A tryptophan on one of the target's helices is the most distinctive residue of this site, offering a broad aromatic face and a ring NH that can donate a hydrogen bond. The target is a clostridial C_GCAxxG_C_C family protein, or possibly one domain of it, and the binder is a helical miniprotein of 90 residues.

Target sequence: MGKHEETQEKALNYFNSGYNCCESVVLAVCDQLGVDKELPLKIATPFGSGMSRNGSNCGALNAAFICMGMVKGRKTNEDSRDDSYLPADKVFGKFKEKYGTSCCYDITGINLRDPEEVAKKKDWMHNELCGPLVKQVTQWVMEEINKK

Starting binder sequence: SEERLEERLERVRARLRAAEAENDRRIEDADEDNPRLKKQLQRAGVAFIRERVRIEHELMDSDDKEKFIDRLEELAEDFEEEVEEIVEDN

A model of the two together, with the target as the first chain:
Amino acid sequence: MGKHEETQEKALNYFNSGYNCCESVVLAVCDQLGVDKELPLKIATPFGSGMSRNGSNCGALNAAFICMGMVKGRKTNEDSRDDSYLPADKVFGKFKEKYGTSCCYDITGINLRDPEEVAKKKDWMHNELCGPLVKQVTQWVMEEINKK
Amino acid sequence: SEERLEERLERVRARLRAAEAENDRRIEDADEDNPRLKKQLQRAGVAFIRERVRIEHELMDSDDKEKFIDRLEELAEDFEEEVEEIVEDN
């Protein structure tokens, strides 16, 4: 699948250029959809790094939810939530099945607020764990967006 | 030599990535009629990722780089064997 692989590589390229995991997925999906990136990028920023370096919910997974909102979110409170909840929940389920948890700290083992630990482990975390994870989540998002 | 160890590390990391990808493929190919196989492969995959993270955290900065690589190779071998056993049992 050229489109899914191309979007995955865009997300990894954003991640390698200094964007956090949430921003990277959001930007790549925006590029693929041909939509303006300015507001989505701003929204995505604090959801990265396990939600502002709390080591909480994974930033790439947060990005999946932002992306489902952008594509399938409600226009008013009278529309059904299920249009976005169902595909978002599928990504959430696949994430939990692969990683066993949605929690950044549980996945990485790195306290992002400890600068000495980050300095030692950042390159490994980036290249061998979070980069592949960013690509994987981007793939799941694009699969759900492209259904039908 | 340090160059030889670095080559071994890259090979074992490629092996780990390949083992993970193969397990993901088997999970995807697992049929809704074989949920036991799918669940067992998923559990093995989660455990594999967590054990790799543990090894990297314990030994990545170790003076004994050969021990680090040996532990990663052992993980790859153990995971590959575990997955084959799961497939054979289902």

The tryptophan, W124, meets the binder's second helix, while target K98 and E128 face charged residues, mostly on the first. All structures and effects on binding here are computed rather than measured, and may be mistaken. Each design is made from, and compared with, the best so far, called the parent. Mutations are always in the binder.

## Design 1: D33G

Binder D33, on the first helix, has no lasting contact with the target. Replacing it with glycine leaves predicted affinity essentially unchanged. Glycine makes no contact either, so this side chain seems dispensable. The starting design remains the parent.

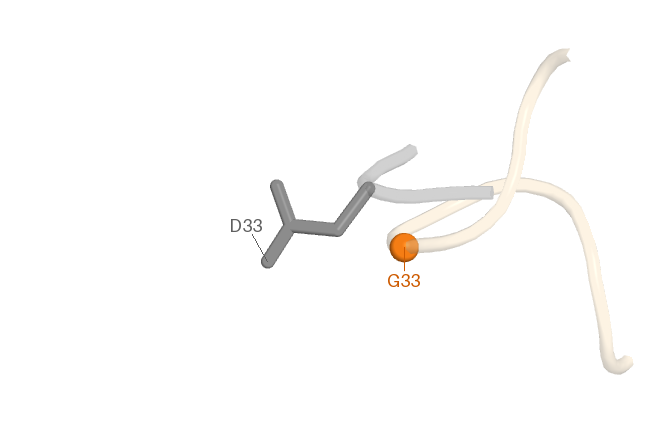
D33G, with no target residue near enough to draw; close-ups show the old side chain in gray, the new in orange and target residues in blue. Dashes in these pictures mark polar contacts in a single prediction; some don't hold up in repeat predictions, and the text doesn't count them.

## Design 2: D24V/E56W

Binder D24 forms a salt bridge with target K98, and binder E56 lies against target W124 and hydrogen bonds to it. With D24V/E56W, the modelled interface deteriorates. Valine loses the bridge, and the new tryptophan touches target K121 and W124 without the hydrogen bond. Binder H57 leaves target I110, although binder D61 gains a bridge to target K120. Added bulk apparently cannot replace the polar interactions.

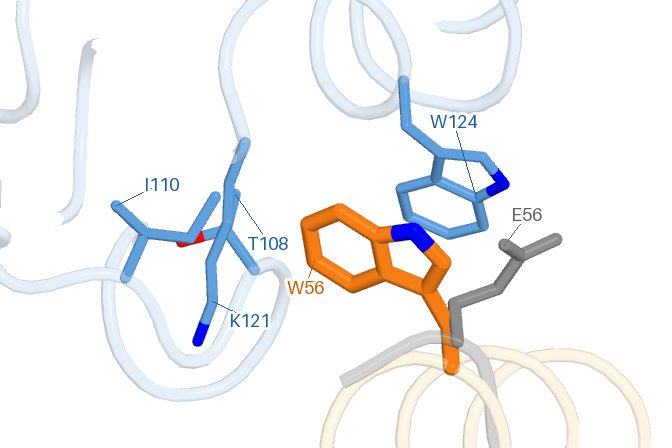
E56W with target T108, I110, K121 and W124.

## Design 3: I49V/R52M

Binder I49 rests against target K98 and Y99, while binder R52 pairs with target E128. I49V/R52M is expected to reduce affinity sharply. The binder can no longer be placed reliably, so its contacts cannot be read. Valine is shorter and methionine is uncharged, and either change could be responsible.

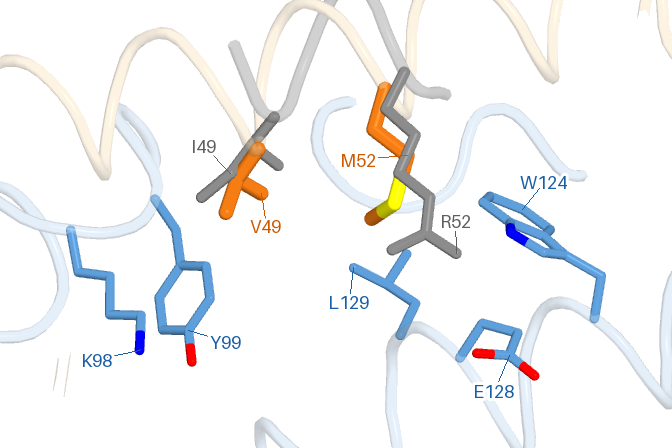
I49V and R52M with target K98, Y99, W124, E128 and L129.

## Design 4: R13A

The side chain of binder R13 lies against target E128 without forming a salt bridge. Cutting it back to alanine makes the modelled interface deteriorate severely, leaving no trustworthy binding arrangement. This single mutation suggests that arginine's reach, or its positive charge near the glutamate, matters more than its modest contact implies.

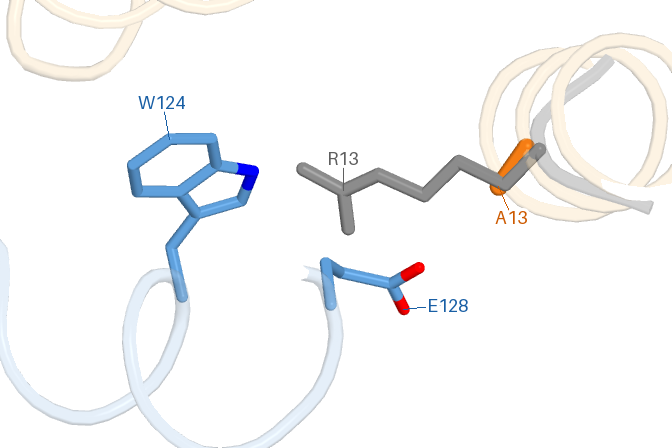
R13A with target W124 and E128.

## Design 5: R17K/E20W

Binder R17 and E20 form salt bridges with target E128 and K98, respectively. R17K/E20W is expected to reduce affinity, and the binder's position becomes uncertain. Lysine keeps the charge but lacks arginine's forked hydrogen-bonding group, while tryptophan puts a bulky ring in place of an acid. Both bridges may suffer.

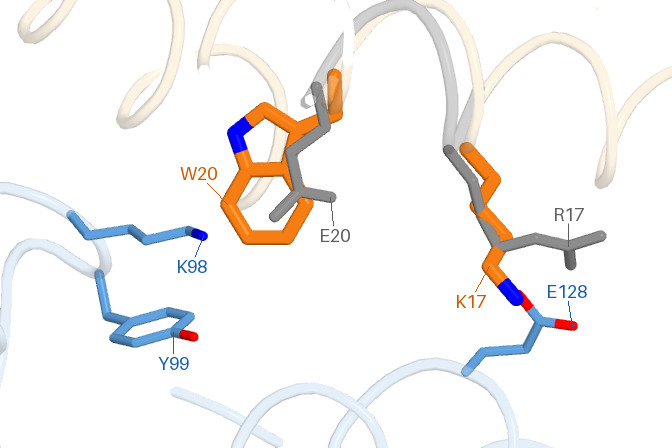
E20W and R17K with target K98, Y99 and E128.

## Design 6: R26K/R50K

Binder R26 makes no persistent contact, and binder R50 only grazes target Y99, G100 and T101. When both become lysine, the modelled interface improves, and this design becomes the parent. Neither lysine holds on to the target, so the contacts do not explain the gain, and it cannot be assigned to either mutation.

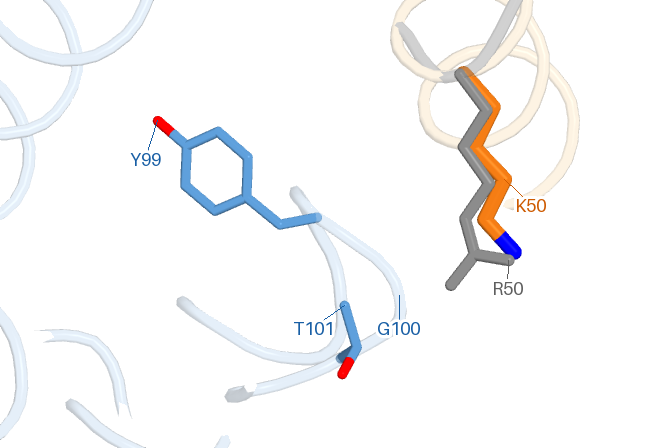
R50K with target Y99, G100 and T101.

## Design 7: V46T/M60K

Binder V46 sits against target Y99 and G100, and binder M60 against target K121 and W124. A large loss of affinity is predicted for V46T/M60K, with no dependable placement of the binder. Both mutations put polar groups where nonpolar side chains were packing, and the new lysine might also be repelled by target K121.

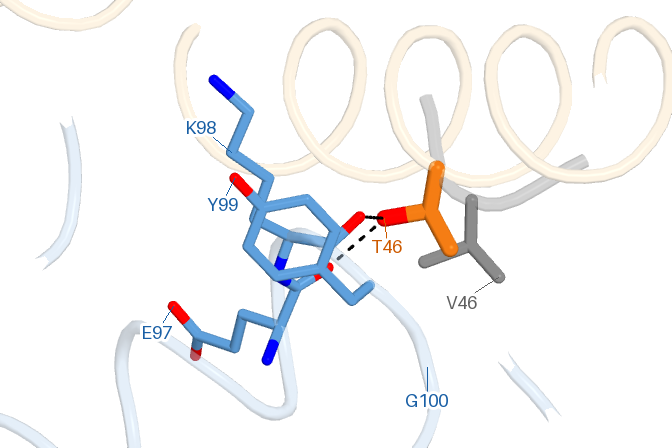
V46T with target E97, K98, Y99 and G100.

## Design 8: E56F/H57T

Binder E56 hydrogen bonds to target W124. Its neighbor H57 bonds to the target's T108 backbone and K121, and fits against G109, I110 and K121. The modelled interface deteriorates with E56F/H57T. Phenylalanine touches target W124 and E128 but cannot make the hydrogen bond, and threonine hardly reaches target T108 and K121. The bridge to target E128 from binder R52 gives way to one from R13. The lost hydrogen bonds are a likely cost.

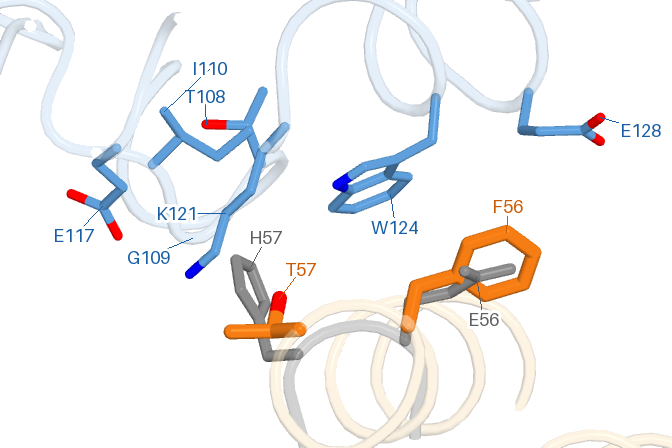
H57T and E56F with target T108, G109, I110, K121, W124 and E128.

## Design 9: V46A/V53T

Binder V46 covers target Y99 and G100, and binder V53 touches target W124. Together, V46A/V53T is expected to reduce affinity. Alanine merely brushes target E97 and K98. Threonine keeps W124 and adds target T108, while binder H57 gains a bond to the target's G109 backbone. Lost packing at position 46, or a hydroxyl in nonpolar surroundings at 53, may outweigh these additions.

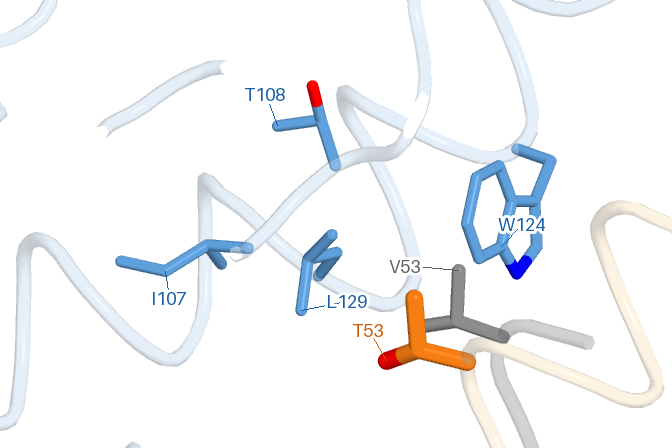
V53T with target I107, T108, W124 and L129.

## Design 10: I49E

Binder I49 lies against target K98 and Y99. Glutamate here is expected to enhance affinity, and I49E is carried forward. The new side chain only skims target L129. Elsewhere, binder D61 gains a salt bridge with target K121, and binder R52 trades its bridge with target E128 for a hydrogen bond to that residue's backbone. The benefit may come from these adjustments, since the glutamate itself touches so little.

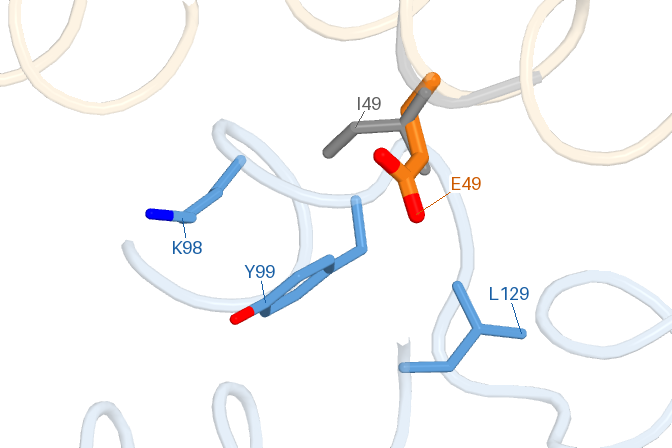
I49E with target K98, Y99 and L129.

## Design 11: R17K/E56L

In the parent, binder R17 bridges to target E128 and binder E56 bonds to target W124. The modelled interface deteriorates markedly with R17K/E56L. Lysine fails to hold E128, although binder R13 forms a bridge to it. Leucine touches W124 without a hydrogen bond, and binder V53 loses target W124 and L129. Keeping only the charge at 17 and the packing at 56 appears insufficient.

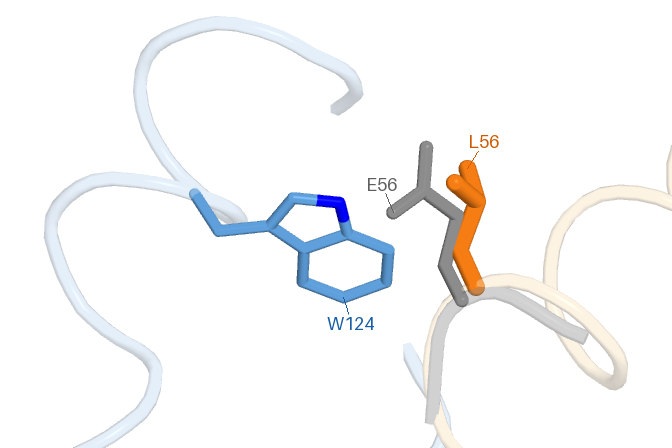
E56L with target W124.

## Design 12: E49F/E88G

Binder E49 lightly touches target L129, and E88, on the binder's third helix, has no regular contact. E49F/E88G has no clear effect on predicted affinity, so the parent stays. Phenylalanine nestles against target Y99, I107 and L129, and binder R52 reverts from its backbone bond to a salt bridge with target E128. However, binder E20 loses target K98 and binder V53 loses target W124. Gains and losses may cancel.

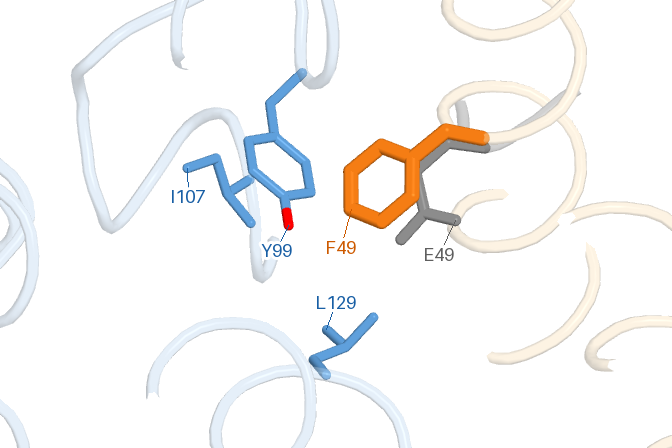
E49F with target Y99, I107 and L129.

## Design 13: R8K

Binder R8, early in the first helix, does not engage the target. With lysine in its place, the modelled interface is neither better nor worse, and the parent is retained. Lysine is equally unengaged, and a conservative swap outside the interface plausibly has little to disturb.

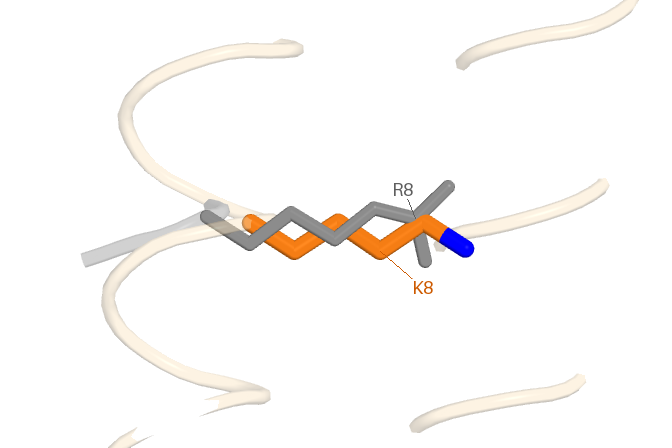
R8K, with no target residue near enough to draw.

## Design 14: R17Q/E49L

Binder R17 pairs with target E128, while binder E49 just reaches target L129. Predicted affinity falls with R17Q/E49L. Glutamine still hydrogen bonds to E128, but without a charge, and leucine meets target Y99. Binder V46 loses Y99, and the bridges from binder E20 and D61 to target K98 and K121 disappear. Weaker charge pairing is a reasonable explanation, though the two mutations cannot be separated.

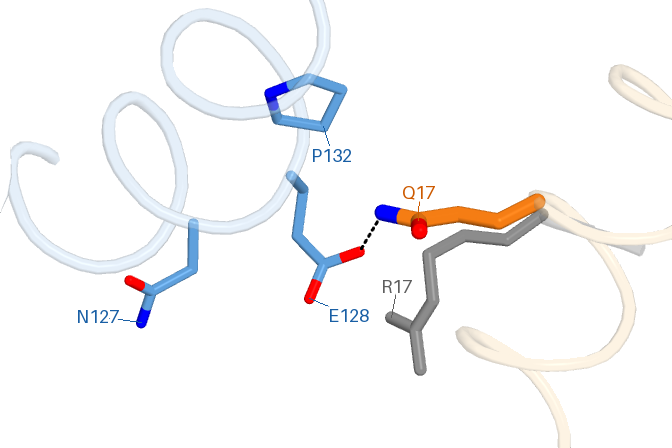
R17Q with target N127, E128 and P132.

## Design 15: Q42P

Binder Q42, in the second helix, leans on target E97 and hydrogen bonds to it. Proline is expected to reduce affinity greatly. It still touches E97 but cannot donate the bond, and binder D61, far along the helix, loses its bridge to target K121. Proline also lacks the backbone NH that helices rely on, so it may distort the helix.

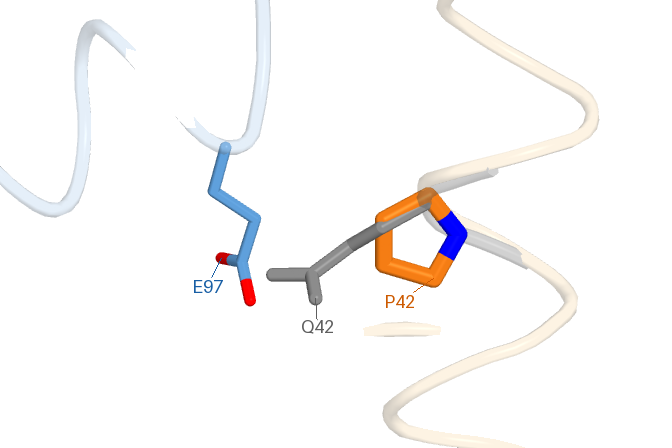
Q42P with target E97.

## Design 16: R13A

R13A is now applied to the parent carrying R26K/I49E/R50K, where binder R13 still lies against target E128. The modelled interface deteriorates here too. Alanine makes no stable contact, binder E20 loses target K98, and binder R52 loses the E128 backbone. A new backbone hydrogen bond from binder M60 to target K120 does not compensate. R13 may help seat the surrounding polar network.

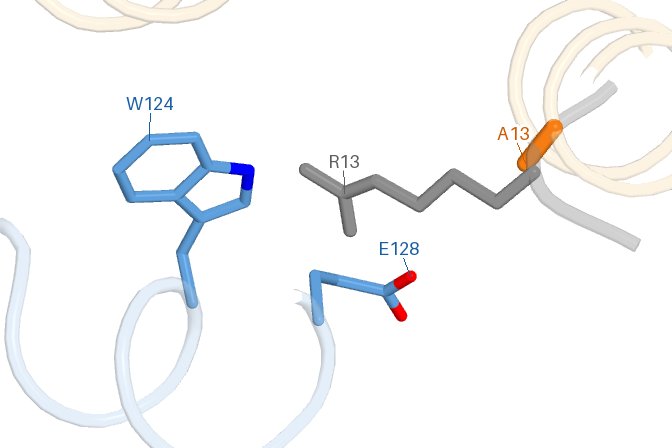
R13A with target W124 and E128.

## Design 17: L37A/E49I

Binder L37, on the second helix, has no sustained target contact, and binder E49 grazes target L129. L37A/E49I is expected to enhance affinity and becomes the parent. Isoleucine again rests against target K98 and Y99, binder R52 exchanges its backbone bond for the salt bridge with target E128, and alanine makes no contact. Because leaving isoleucine was favorable in design 10, restored packing is a doubtful explanation by itself. L37A may act indirectly, but it is never tested alone.

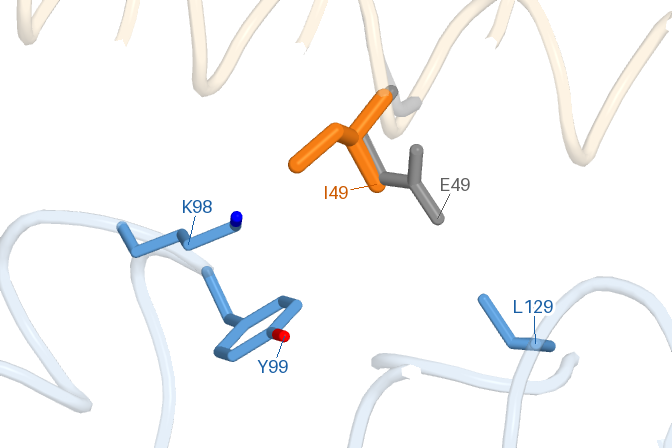
E49I with target K98, Y99 and L129.

## Design 18: R17W

Binder R17 holds target E128 through a salt bridge. Substituting tryptophan causes a steep drop in predicted affinity. The indole hydrogen bonds to E128 and lies against both it and target P132, while binder D61 loses its bridge to target K121. A neutral hydrogen bond and extra surface seem a poor substitute for arginine's charged grip.

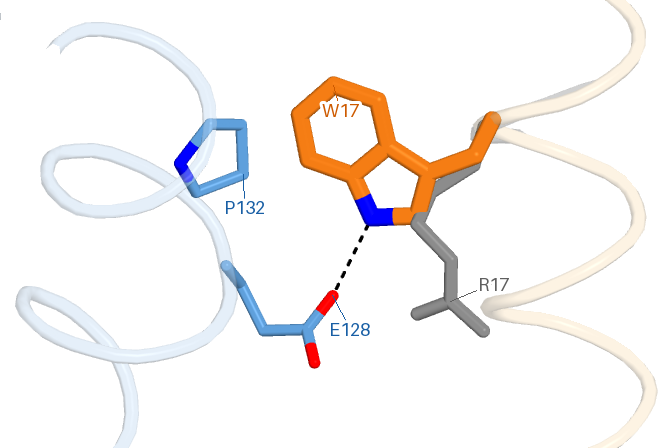
R17W with target E128 and P132.

## Design 19: R13K/E20Q

Binder R13 lies against target E128, and binder E20 pairs with target K98. Under R13K/E20Q, the modelled interface deteriorates badly. Each new side chain only brushes its partner. Binder I49, V53 and D61 lose target K98, L129 and K121, respectively, although binder H57 gains a bond to the target's G109 backbone. These mild-looking mutations probably loosen the first helix's hold, with effects that spread to the second.

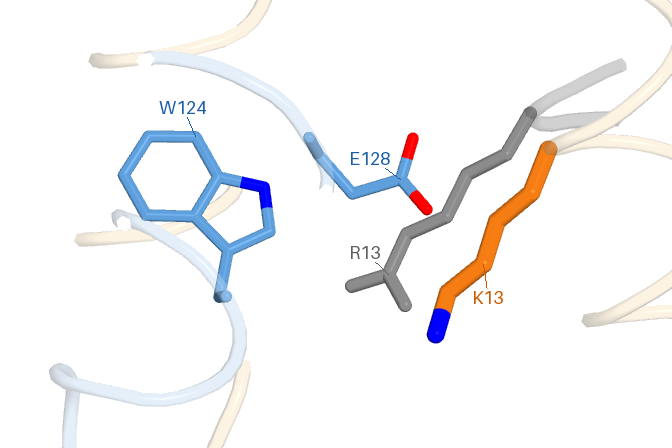
R13K with target W124 and E128.

## What the predictions favor

The best design overall is design 17, which differs from the start by R26K/L37A/R50K and has a confidently modelled interface.

Final binder sequence: SEERLEERLERVRARLRAAEAENDRKIEDADEDNPRAKKQLQRAGVAFIKERVRIEHELMDSDDKEKFIDRLEELAEDFEEEVEEIVEDN

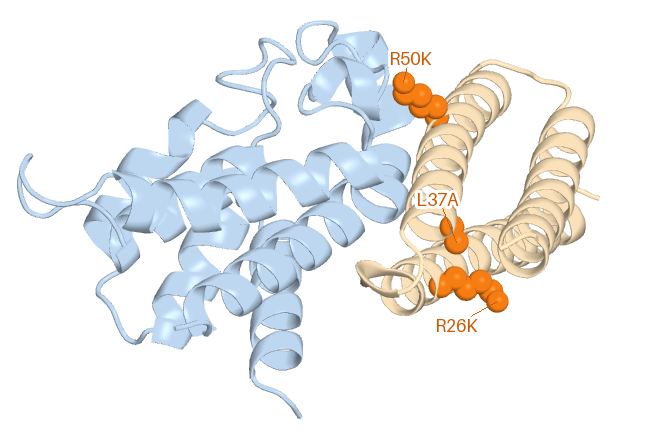
The final complex, with the target in pale blue, the binder in pale orange and side chains that differ from the start as orange spheres.

Its predicted affinity is far better than the start's, yet none of the three new side chains makes a lasting target contact. The original interface persists, with additions that include binder V53 against target L129 and salt bridges from binder D61 to target K120 and K121.

Around target E128, the predictions favor arginine at binder positions 13, 17 and 52. The evidence is most direct for 13 and 17, where single mutations are costly. Target K98 is served by acids at binder positions 20 and 24, and target E97 by a hydrogen-bonding glutamine at 42.

Around target W124, the favored combination is valine at binder position 53, methionine at 60 and a hydrogen-bonding glutamate at 56, with histidine at 57 reaching the target's T108 backbone and K121. Valine at binder position 46 covers target Y99 and G100. These preferences rest on paired mutations, so they are less certain individually. Binder position 49 is more permissive, accommodating isoleucine, glutamate or phenylalanine.

The predictions argue against trading salt bridges or hydrogen bonds for hydrophobic bulk, treating lysine as equivalent to arginine near target E128, making binder positions 46, 53 and 60 polar, and placing proline in the helix that faces the target.